The target was the pollen Ole e 1 allergen and extensin family protein from Oleeae.

Target sequence: MATSIADAQILGLNVTLNLNGTVNCTLNSTIGGPPFPNATVQLQCPPGINITTAITNSLGQFNLNVSVPRILPSLLNCSLVVLTPLANCNASLPPVGRLVSGPLAVVRVDIINNTITIFLRLLGLFFNAEIGSG

Starting minibinder: SDEELKEDTREFFELISEPKMSAKKAKKKYKKFKKKLKKKGYPNAPLRAIAYDIIETVIIMKEFYEEGYASKESYKKFLKLIKKEMEELLNQ

Co-folded model of the target and the binder:
């Protein structure tokens, strides 16, 4: 095993992304609607690059807290995709296509115990018929 | 040499880690610094890569502070922690 400084690759700072949100069973979350339970949500930074997933609870709520290797410019361009089709919560809604957010907002950055936490906020979810339809 | 790389990196880091240096100015100087190191052909690519990561993290944190997402207290705390990281890298 090499024992150089580069091989140790020790960086004492951790970077964490945090996103709490709610998914509703609706084509447009700004209108509201009933919860979307048991939906898989995916954080992408940038769009198309999977960072992590979570599953919504019975109230449609989810929490994402994920470590990333460093702060990159791409972390300023994150979005959320609901992988589970809307038909799963309401059969009258489209069976293909997905809810997608626009750019997530950075709302706070804290330093806690050598961890940089970037707090993101979901501004809305909107149905996109071309995502996931093939 | 490794010692030349470390000294050049230390000098540059001290410049851009000044709390008053703007993110825009730091980015501009960082581009020049990378060209300088490439031109000199320093051999320790792993040390350079880690140093670049630390420098880039400083620049991004300056942006967060300037945009109001990080408090002055958090920004100063970050600068203290990241300076320790750079010192550990360069003093080995």
């Amino acid at each position: 095993m090499a024992t150089s400084i580069a091989d140790a690759q020790i960086l004492g700072l951790n970077v964490t992304l945090n996103l709490n949100g709610t998914v509703n069973c609706t084509l447009n979350s700004t209108i509201g609607g009933p919860p979307f339970p048991n939906a898989t949500v995916q954080l992408q930074c940038p769009p198309g690059i999977n960072i992590t997933t979570a599953i919504t609870n019975s109230l449609g709520q989810f929490n994402l807290n994920v470590s990333v290797p460093r702060i990159l410019p791409s972390l300023l361009n994150c979005s959320l995709v609901v992988l589970t089709p809307l038909a799963n919560c309401n059969a009258s809604l489209p069976p293909v296509g997905r809810l997608v957010s626009g750019p997530l907002a950075v709302v706070r950055v804290d330093i806690i115990n050598n961890t940089i936490t970037i707090f993101l906020r979901l501004l809305g979810l909107f149905f996109n018929a071309e995502i996931g339809s093939g | 040499s490794d010692e030349e790389l470390k000294e050049d990196t230390r000098e540059f880091f001290e410049l851009i880690s000044e709390p008053k240096m703007s993110a825009k100015k730091a980015k501009k100087k960082y581009k020049k610094f990378k060209k300088k190191l490439k031109k000199k052909g320093y051999p320790n690519a792993p040390l350079r890569a880690i140093a670049y990561d630390i420098i880039e993290t400083v620049i991004i944190m300056k942006e967060f502070y300037e945009e109001g997402y990080a408090s002055k207290e958090s920004y100063k705390k970050f600068l203290k922690l990241i300076k320790k990281e750079m010192e550990e890298l360069l003093n080995q």

Every structure here was computed, and every outcome reflects a predicted interface rather than a measured affinity.

## Mutant 1: positions 56, 69 and 81

The binder replacements p.Glu56Tyr + p.Tyr69Leu + p.Leu81Asn were predicted to improve binding. In helix 3, Glu56 had lacked a steady partner, whereas tyrosine lay against the target's Ile71, Leu72 and Pro73, a nonpolar patch suited to an aromatic ring. Loop residue Leu69 kept the backbone hydrogen bond to target Val109 and the contacts with Val106 and Val107, and added Arg108. In helix 4, Asn81 gave up leucine's contact with target Leu13. The pose also shifted, and no single replacement could be credited. This became the running best.

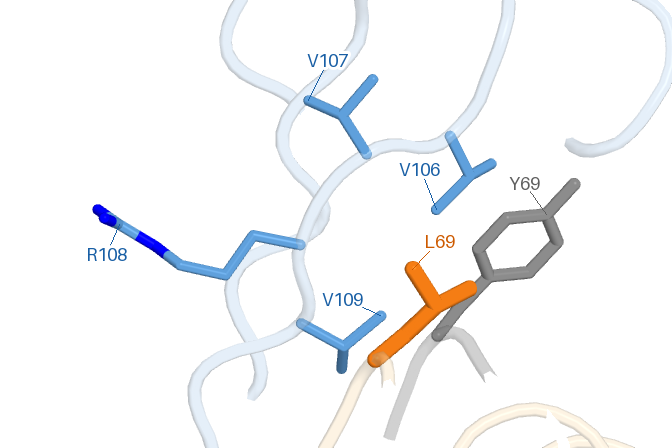
The p.Tyr69Leu site, with the old side chain gray, the new one orange, and target Val106, Val107, Arg108 and Val109 blue. In every panel, a dashed line is a polar contact in that particular model; only those that persist from model to model count as bonds in the text.

## Mutant 2: positions 64, 74 and 75

With p.Phe64Glu + p.Ser74Glu + p.Tyr75Phe, the modelled interaction got much weaker. The binder could no longer be placed reliably. Its Phe64, in helix 3, had rested on target Val109 and Ile118, where burying a carboxylate would probably be costly, although both helix 4 replacements, near target Ile111, may have contributed.

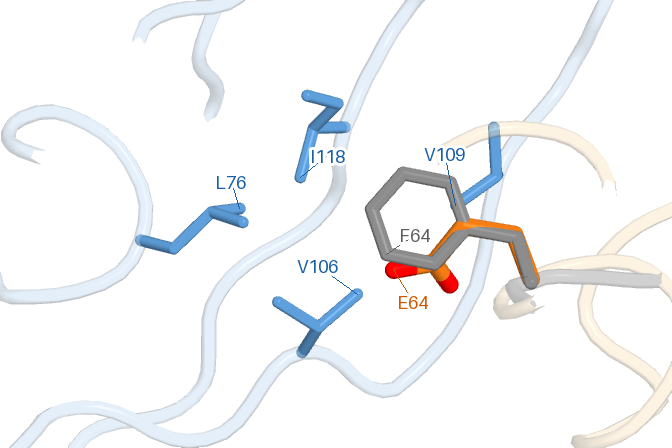
The p.Phe64Glu replacement laid onto the earlier pose, beside target Leu76, Val106, Val109 and Ile118.

## Mutant 3: positions 61, 64 and 74

The combination p.Met61Leu + p.Phe64Met + p.Ser74Ile badly underperformed the running best in silico. Binder Met61 had contacted target Ile111 and Ile116, and Ser74 had shared Ile111. All the new side chains were nonpolar, yet no dependable binding mode emerged, suggesting that shape mattered as well as hydrophobicity.

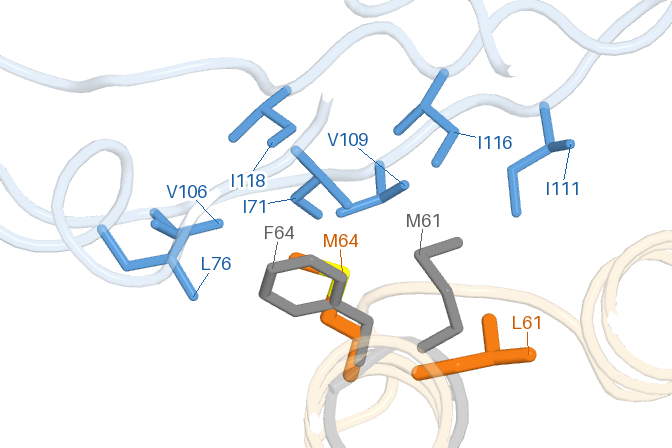
The p.Phe64Met + p.Met61Leu sites, with target residues including Val109, Ile111, Ile116 and Ile118.

## Mutant 4: positions 64, 69 and 74

Together, p.Phe64Met + p.Leu69Asp + p.Ser74Glu were predicted to impair binding severely. The complex was too uncertain to reveal new contacts. Losing the aromatic ring could have hurt, as could putting a charge where binder Leu69 had covered target Val106 and Val107.

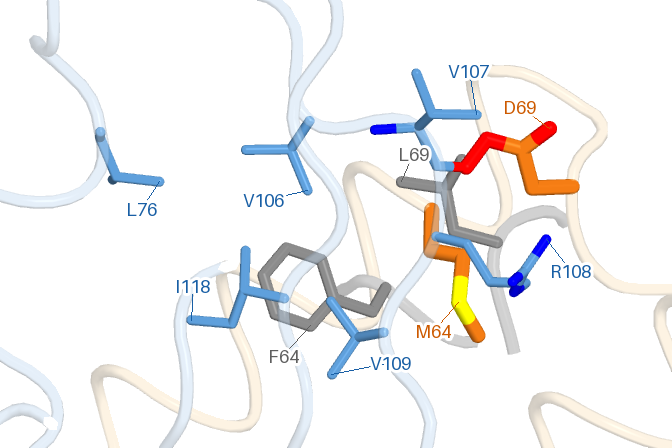
The p.Phe64Met + p.Leu69Asp sites near target Val106, Val107, Arg108, Val109 and Ile118.

## Mutant 5: position 70

On its own, p.Ala70Ile left predicted binding about the same. The larger loop residue settled against target Val109 and Ile111, which alanine had only grazed. However, binder Leu69 lost target Arg108 and binder Ser74 lost target Ile111, perhaps cancelling the gain. Mutant 1 remained the running best.

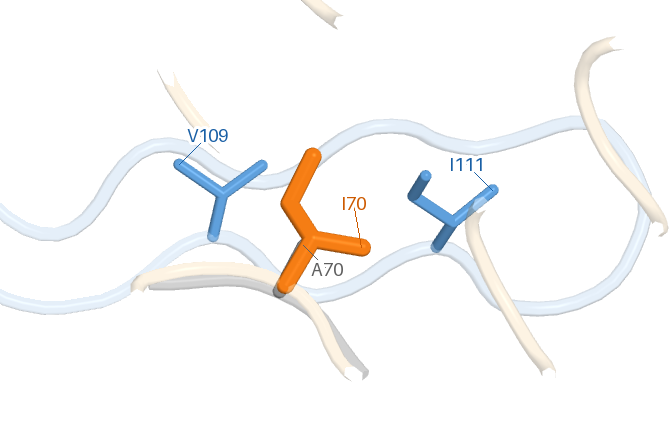
The p.Ala70Ile replacement beside target Val109 and Ile111.

## Mutant 6: position 74

The single replacement p.Ser74Trp was far inferior by the score. Serine had sat against target Ile111, and with tryptophan the binder had no convincing placement. The likeliest reading was that this part of helix 4 had too little room for a bulky ring system.

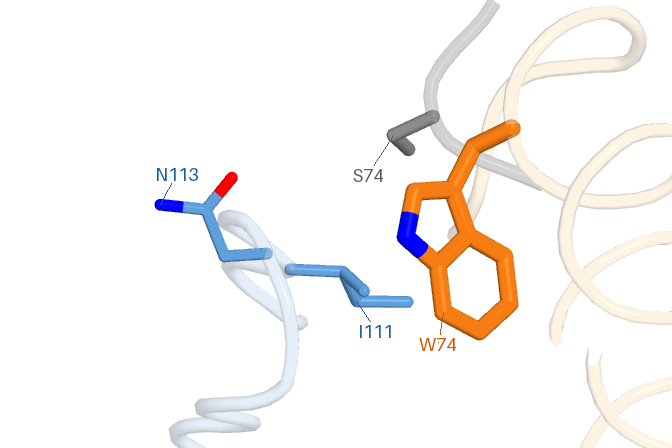
The p.Ser74Trp replacement beside target Ile111 and Asn113.

## Mutant 7: position 81

The reversion p.Asn81Leu made no appreciable difference in silico. Asparagine had skimmed target Asn113 and Asn114, while leucine reached target Leu13. Binder Met61 regained target Val109, but contacts with target Ile118 and Arg108 disappeared. Either a polar or a nonpolar residue seemed acceptable here, and Asn81 stayed.

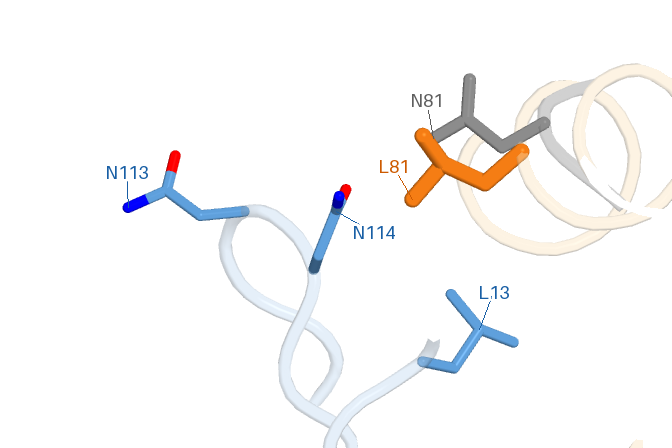
The p.Asn81Leu site with target Leu13, Asn113 and Asn114.

## Mutant 8: positions 50, 70 and 74

With p.Ile50Ala + p.Ala70Ile + p.Ser74Asp, the modelled interaction got stronger. Binder Asp74 kept serine's contact with target Ile111 and added a hydrogen bond to its backbone, despite lying near the like-charged target Asp110. A short carboxylate can accept such a bond without adding much bulk. Binder Ile70 again met target Val109 and Ile111, while Ala50 surrendered only a marginal contact with target Ile10.

Since p.Ala70Ile alone had been neutral, the gain presumably needed at least one of its companions. All three passed into the new running best.

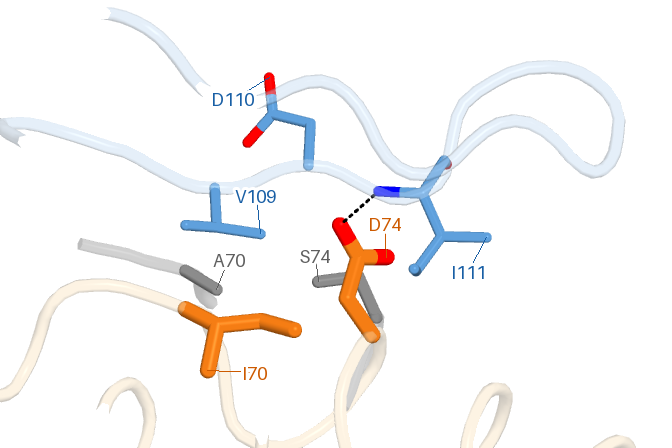
The p.Ser74Asp + p.Ala70Ile sites along target Val109, Asp110 and Ile111.

## Mutant 9: positions 11, 87 and 88

The combination p.Glu11Lys + p.Glu87Asp + p.Glu88Ala outperformed the running best in silico. These positions, in binder helices 1 and 4, had no steady contact with the target before or after. The binder became less negative, but the contacts did not explain the gain. All three replacements were kept.

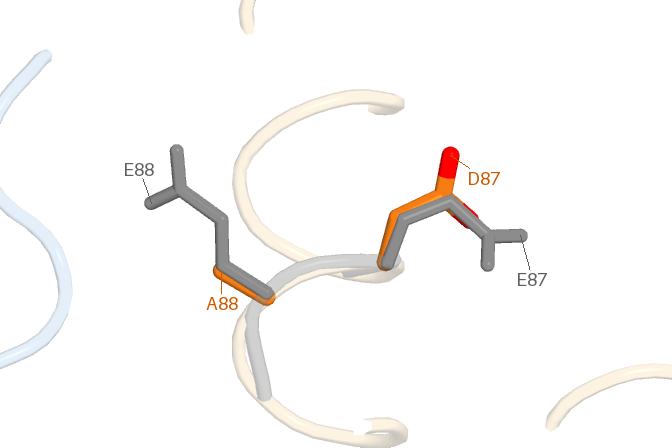
The p.Glu88Ala + p.Glu87Asp sites, with no target residue close enough to draw.

## Mutant 10: positions 64, 81 and 85

Together, p.Phe64Ala + p.Asn81Glu + p.Glu85Tyr were predicted to weaken binding greatly. In the running best, binder Phe64 lay against target Val106 and Val109, Asn81 hydrogen-bonded to target Asn114, and Glu85 touched target Ile10. The mutant gave no trustworthy arrangement. Alanine may have left a hollow where the ring had been, though its effect was not isolated.

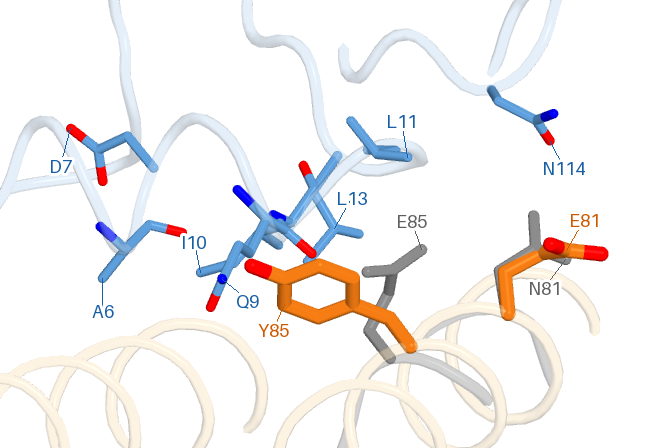
The p.Glu85Tyr + p.Asn81Glu replacements laid onto the earlier pose, near target Ile10, Leu11, Leu13 and Asn114.

## Mutant 11: position 73

The charge reversal p.Glu73Lys was superior by the score. Neither side chain held a contact with the target from this spot in helix 4. Elsewhere, binder Ile54 gained target Leu13 and binder Ile82 gained target Gly12, so the benefit may have come indirectly, through how the helices sat. This became the running best.

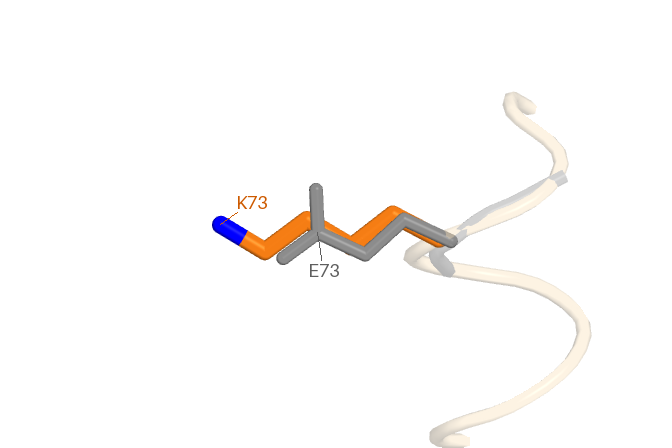
The p.Glu73Lys site, with no target residue near enough to show.

## Mutant 12: positions 46, 56 and 69

With p.Pro46Glu + p.Tyr56Glu + p.Leu69Tyr, the modelled interaction became far weaker. Binder Glu56 abandoned the target's Ile71, Leu72 and Pro73, and Glu46 lost proline's faint contact with target Ile5 and Ala6. Binder Tyr69 preserved the backbone bond to target Val109, but Ile54 and Thr57 came away from target Leu13. Uncovering the patch beneath Tyr56 was one plausible cause.

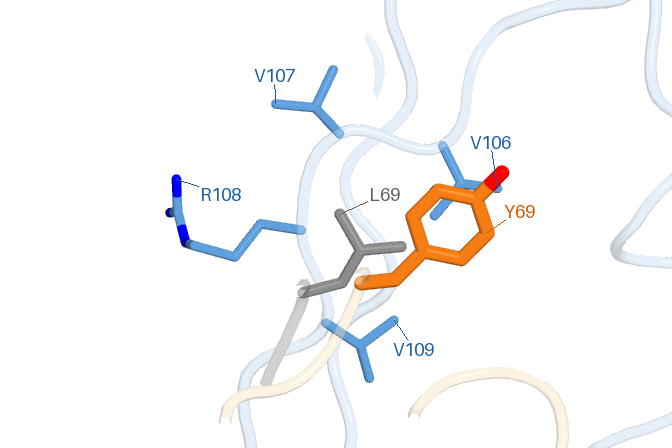
The p.Leu69Tyr replacement beside target Val106, Val107, Arg108 and Val109.

## Mutant 13: positions 53, 57 and 81

The set p.Asp53Pro + p.Thr57Val + p.Asn81Ser underperformed by a wide margin in silico. Proline removed the salt bridge to target Arg70 and may have distorted helix 3. Binder Val57 met target Ile71 instead of Leu13, and Ser81 lost the hydrogen bond to target Asn114. The pose shifted, and binder Tyr56 parted from target Ile71 and Leu72.

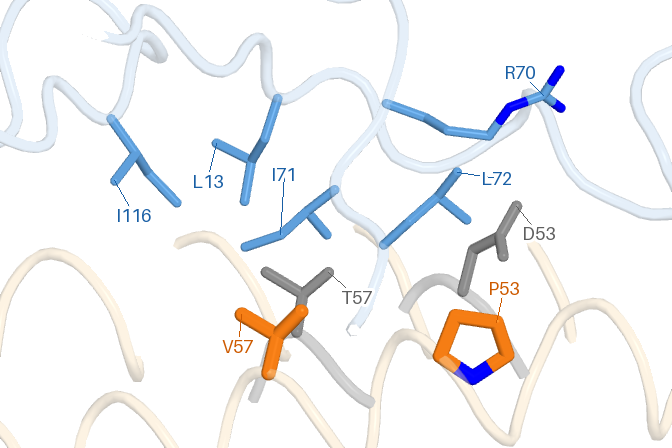
The p.Thr57Val + p.Asp53Pro sites with target Leu13, Arg70, Ile71, Leu72 and Ile116.

## Mutant 14: positions 56, 81 and 85

Combining p.Tyr56Val + p.Asn81Gln + p.Glu85Met was predicted to impair binding sharply. Binder Gln81 still hydrogen-bonded to target Asn114, and Met85 exchanged target Ile10 for Leu11 and Leu13. Val56, although nonpolar, appeared too short to reach the patch tyrosine had covered. As in mutant 12, which also lacked Tyr56, binder Ile54 and Thr57 lost target Leu13.

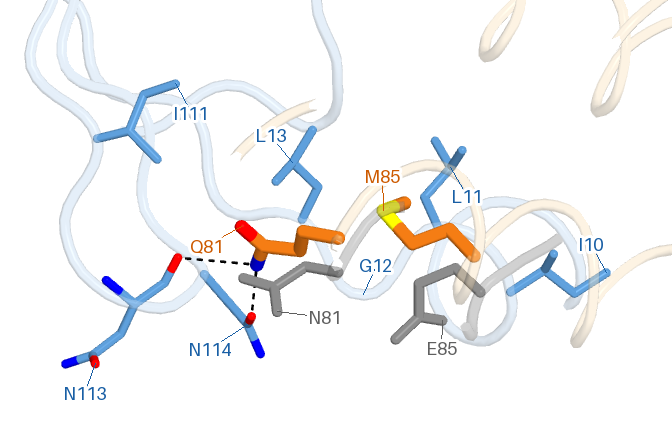
The p.Glu85Met + p.Asn81Gln sites, with target residues including Ile10, Leu11, Leu13 and Asn114.

## Mutant 15: position 69

On its own, p.Leu69Val was far inferior to the running best by the score. Valine retained the contacts with target Val106 and Val107 and the backbone bond to Val109, so local contacts did not explain the drop. Farther away, binder Ile54, Asn81 and Ile82 lost their links to target Leu13, Asn114 and Gly12, respectively. The shorter, beta-branched side chain may have altered how the loop seated the binder.

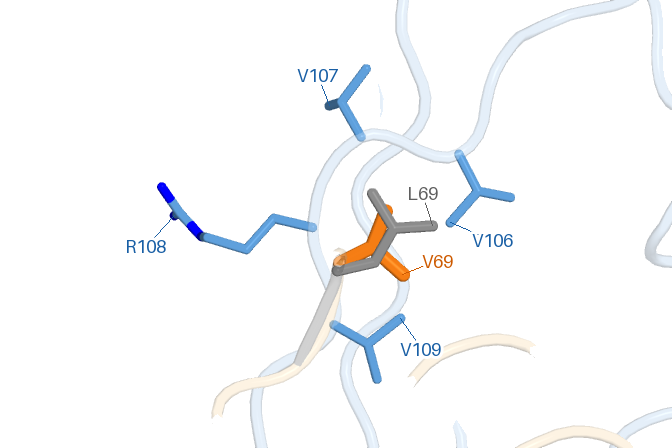
The p.Leu69Val replacement beside target Val106, Val107, Arg108 and Val109.

## Mutant 16: positions 50, 78 and 82

The set p.Ala50Gly + p.Phe78Leu + p.Ile82Thr made the modelled interaction much weaker. In helix 4, Leu78 kept target Ile111 but lost Ile116, and Thr82 merely brushed target Leu13, where isoleucine had covered both it and Gly12. Gly50 lost a slight contact with target Ile10 and may have loosened helix 3. Reduced nonpolar coverage probably contributed.

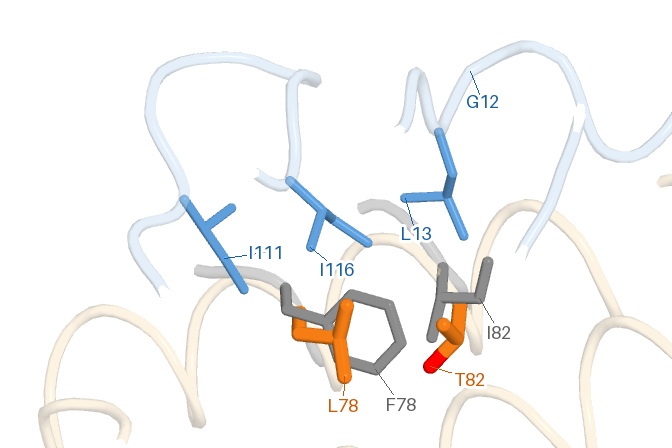
The p.Phe78Leu + p.Ile82Thr sites with target Gly12, Leu13, Ile111 and Ile116.

## The overall best

Mutant 11 finished as the best design, predicted to bind far better than the start. It combined its own replacement with those of mutants 1, 8 and 9, and its interface was modelled with confidence.

Final sequence: SDEELKEDTRKFFELISEPKMSAKKAKKKYKKFKKKLKKKGYPNAPLRAAAYDIIYTVIIMKEFYEEGLISKKDYKKFLKNIKKEMDALLNQ

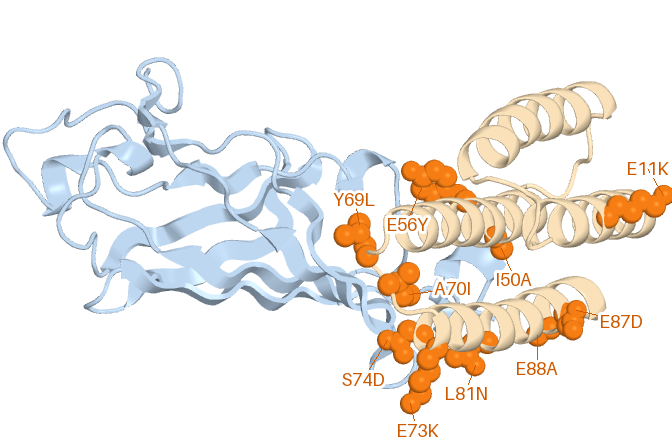
The final complex, with the target pale blue, the binder pale orange and side chains that differ from the start as orange spheres.

## What this target wanted

The predictions favored broad, closely fitted nonpolar coverage. On binder helix 3, that meant aromatic Tyr56 over target Ile71, Leu72 and Pro73, and Phe64 against target Val106, Val109 and Ile118, supported by Ile54, Ile60 and Met61. In the binder's loop, leucine was preferred at 69, where the backbone bonded to target Val109. On helix 4, large hydrophobic residues fitted, with Phe78 on target Ile111 and Ile116, and Ile82 on target Gly12 and Leu13.

The favored polar contacts were binder Asp53 with target Arg70, and a short hydrogen-bond acceptor at 74 with the backbone of target Ile111. Binder position 70 tolerated alanine or isoleucine, and 81 asparagine or leucine. Outside the interface, lysine was preferred to glutamate at 73.

The clearest things to avoid in the binder were tryptophan at 74 and valine at 69, each tested alone. The predictions also disfavored proline at 53, smaller residues at 78 and 82, and loss of the ring at 56 or 64, though that evidence came only from combined replacements.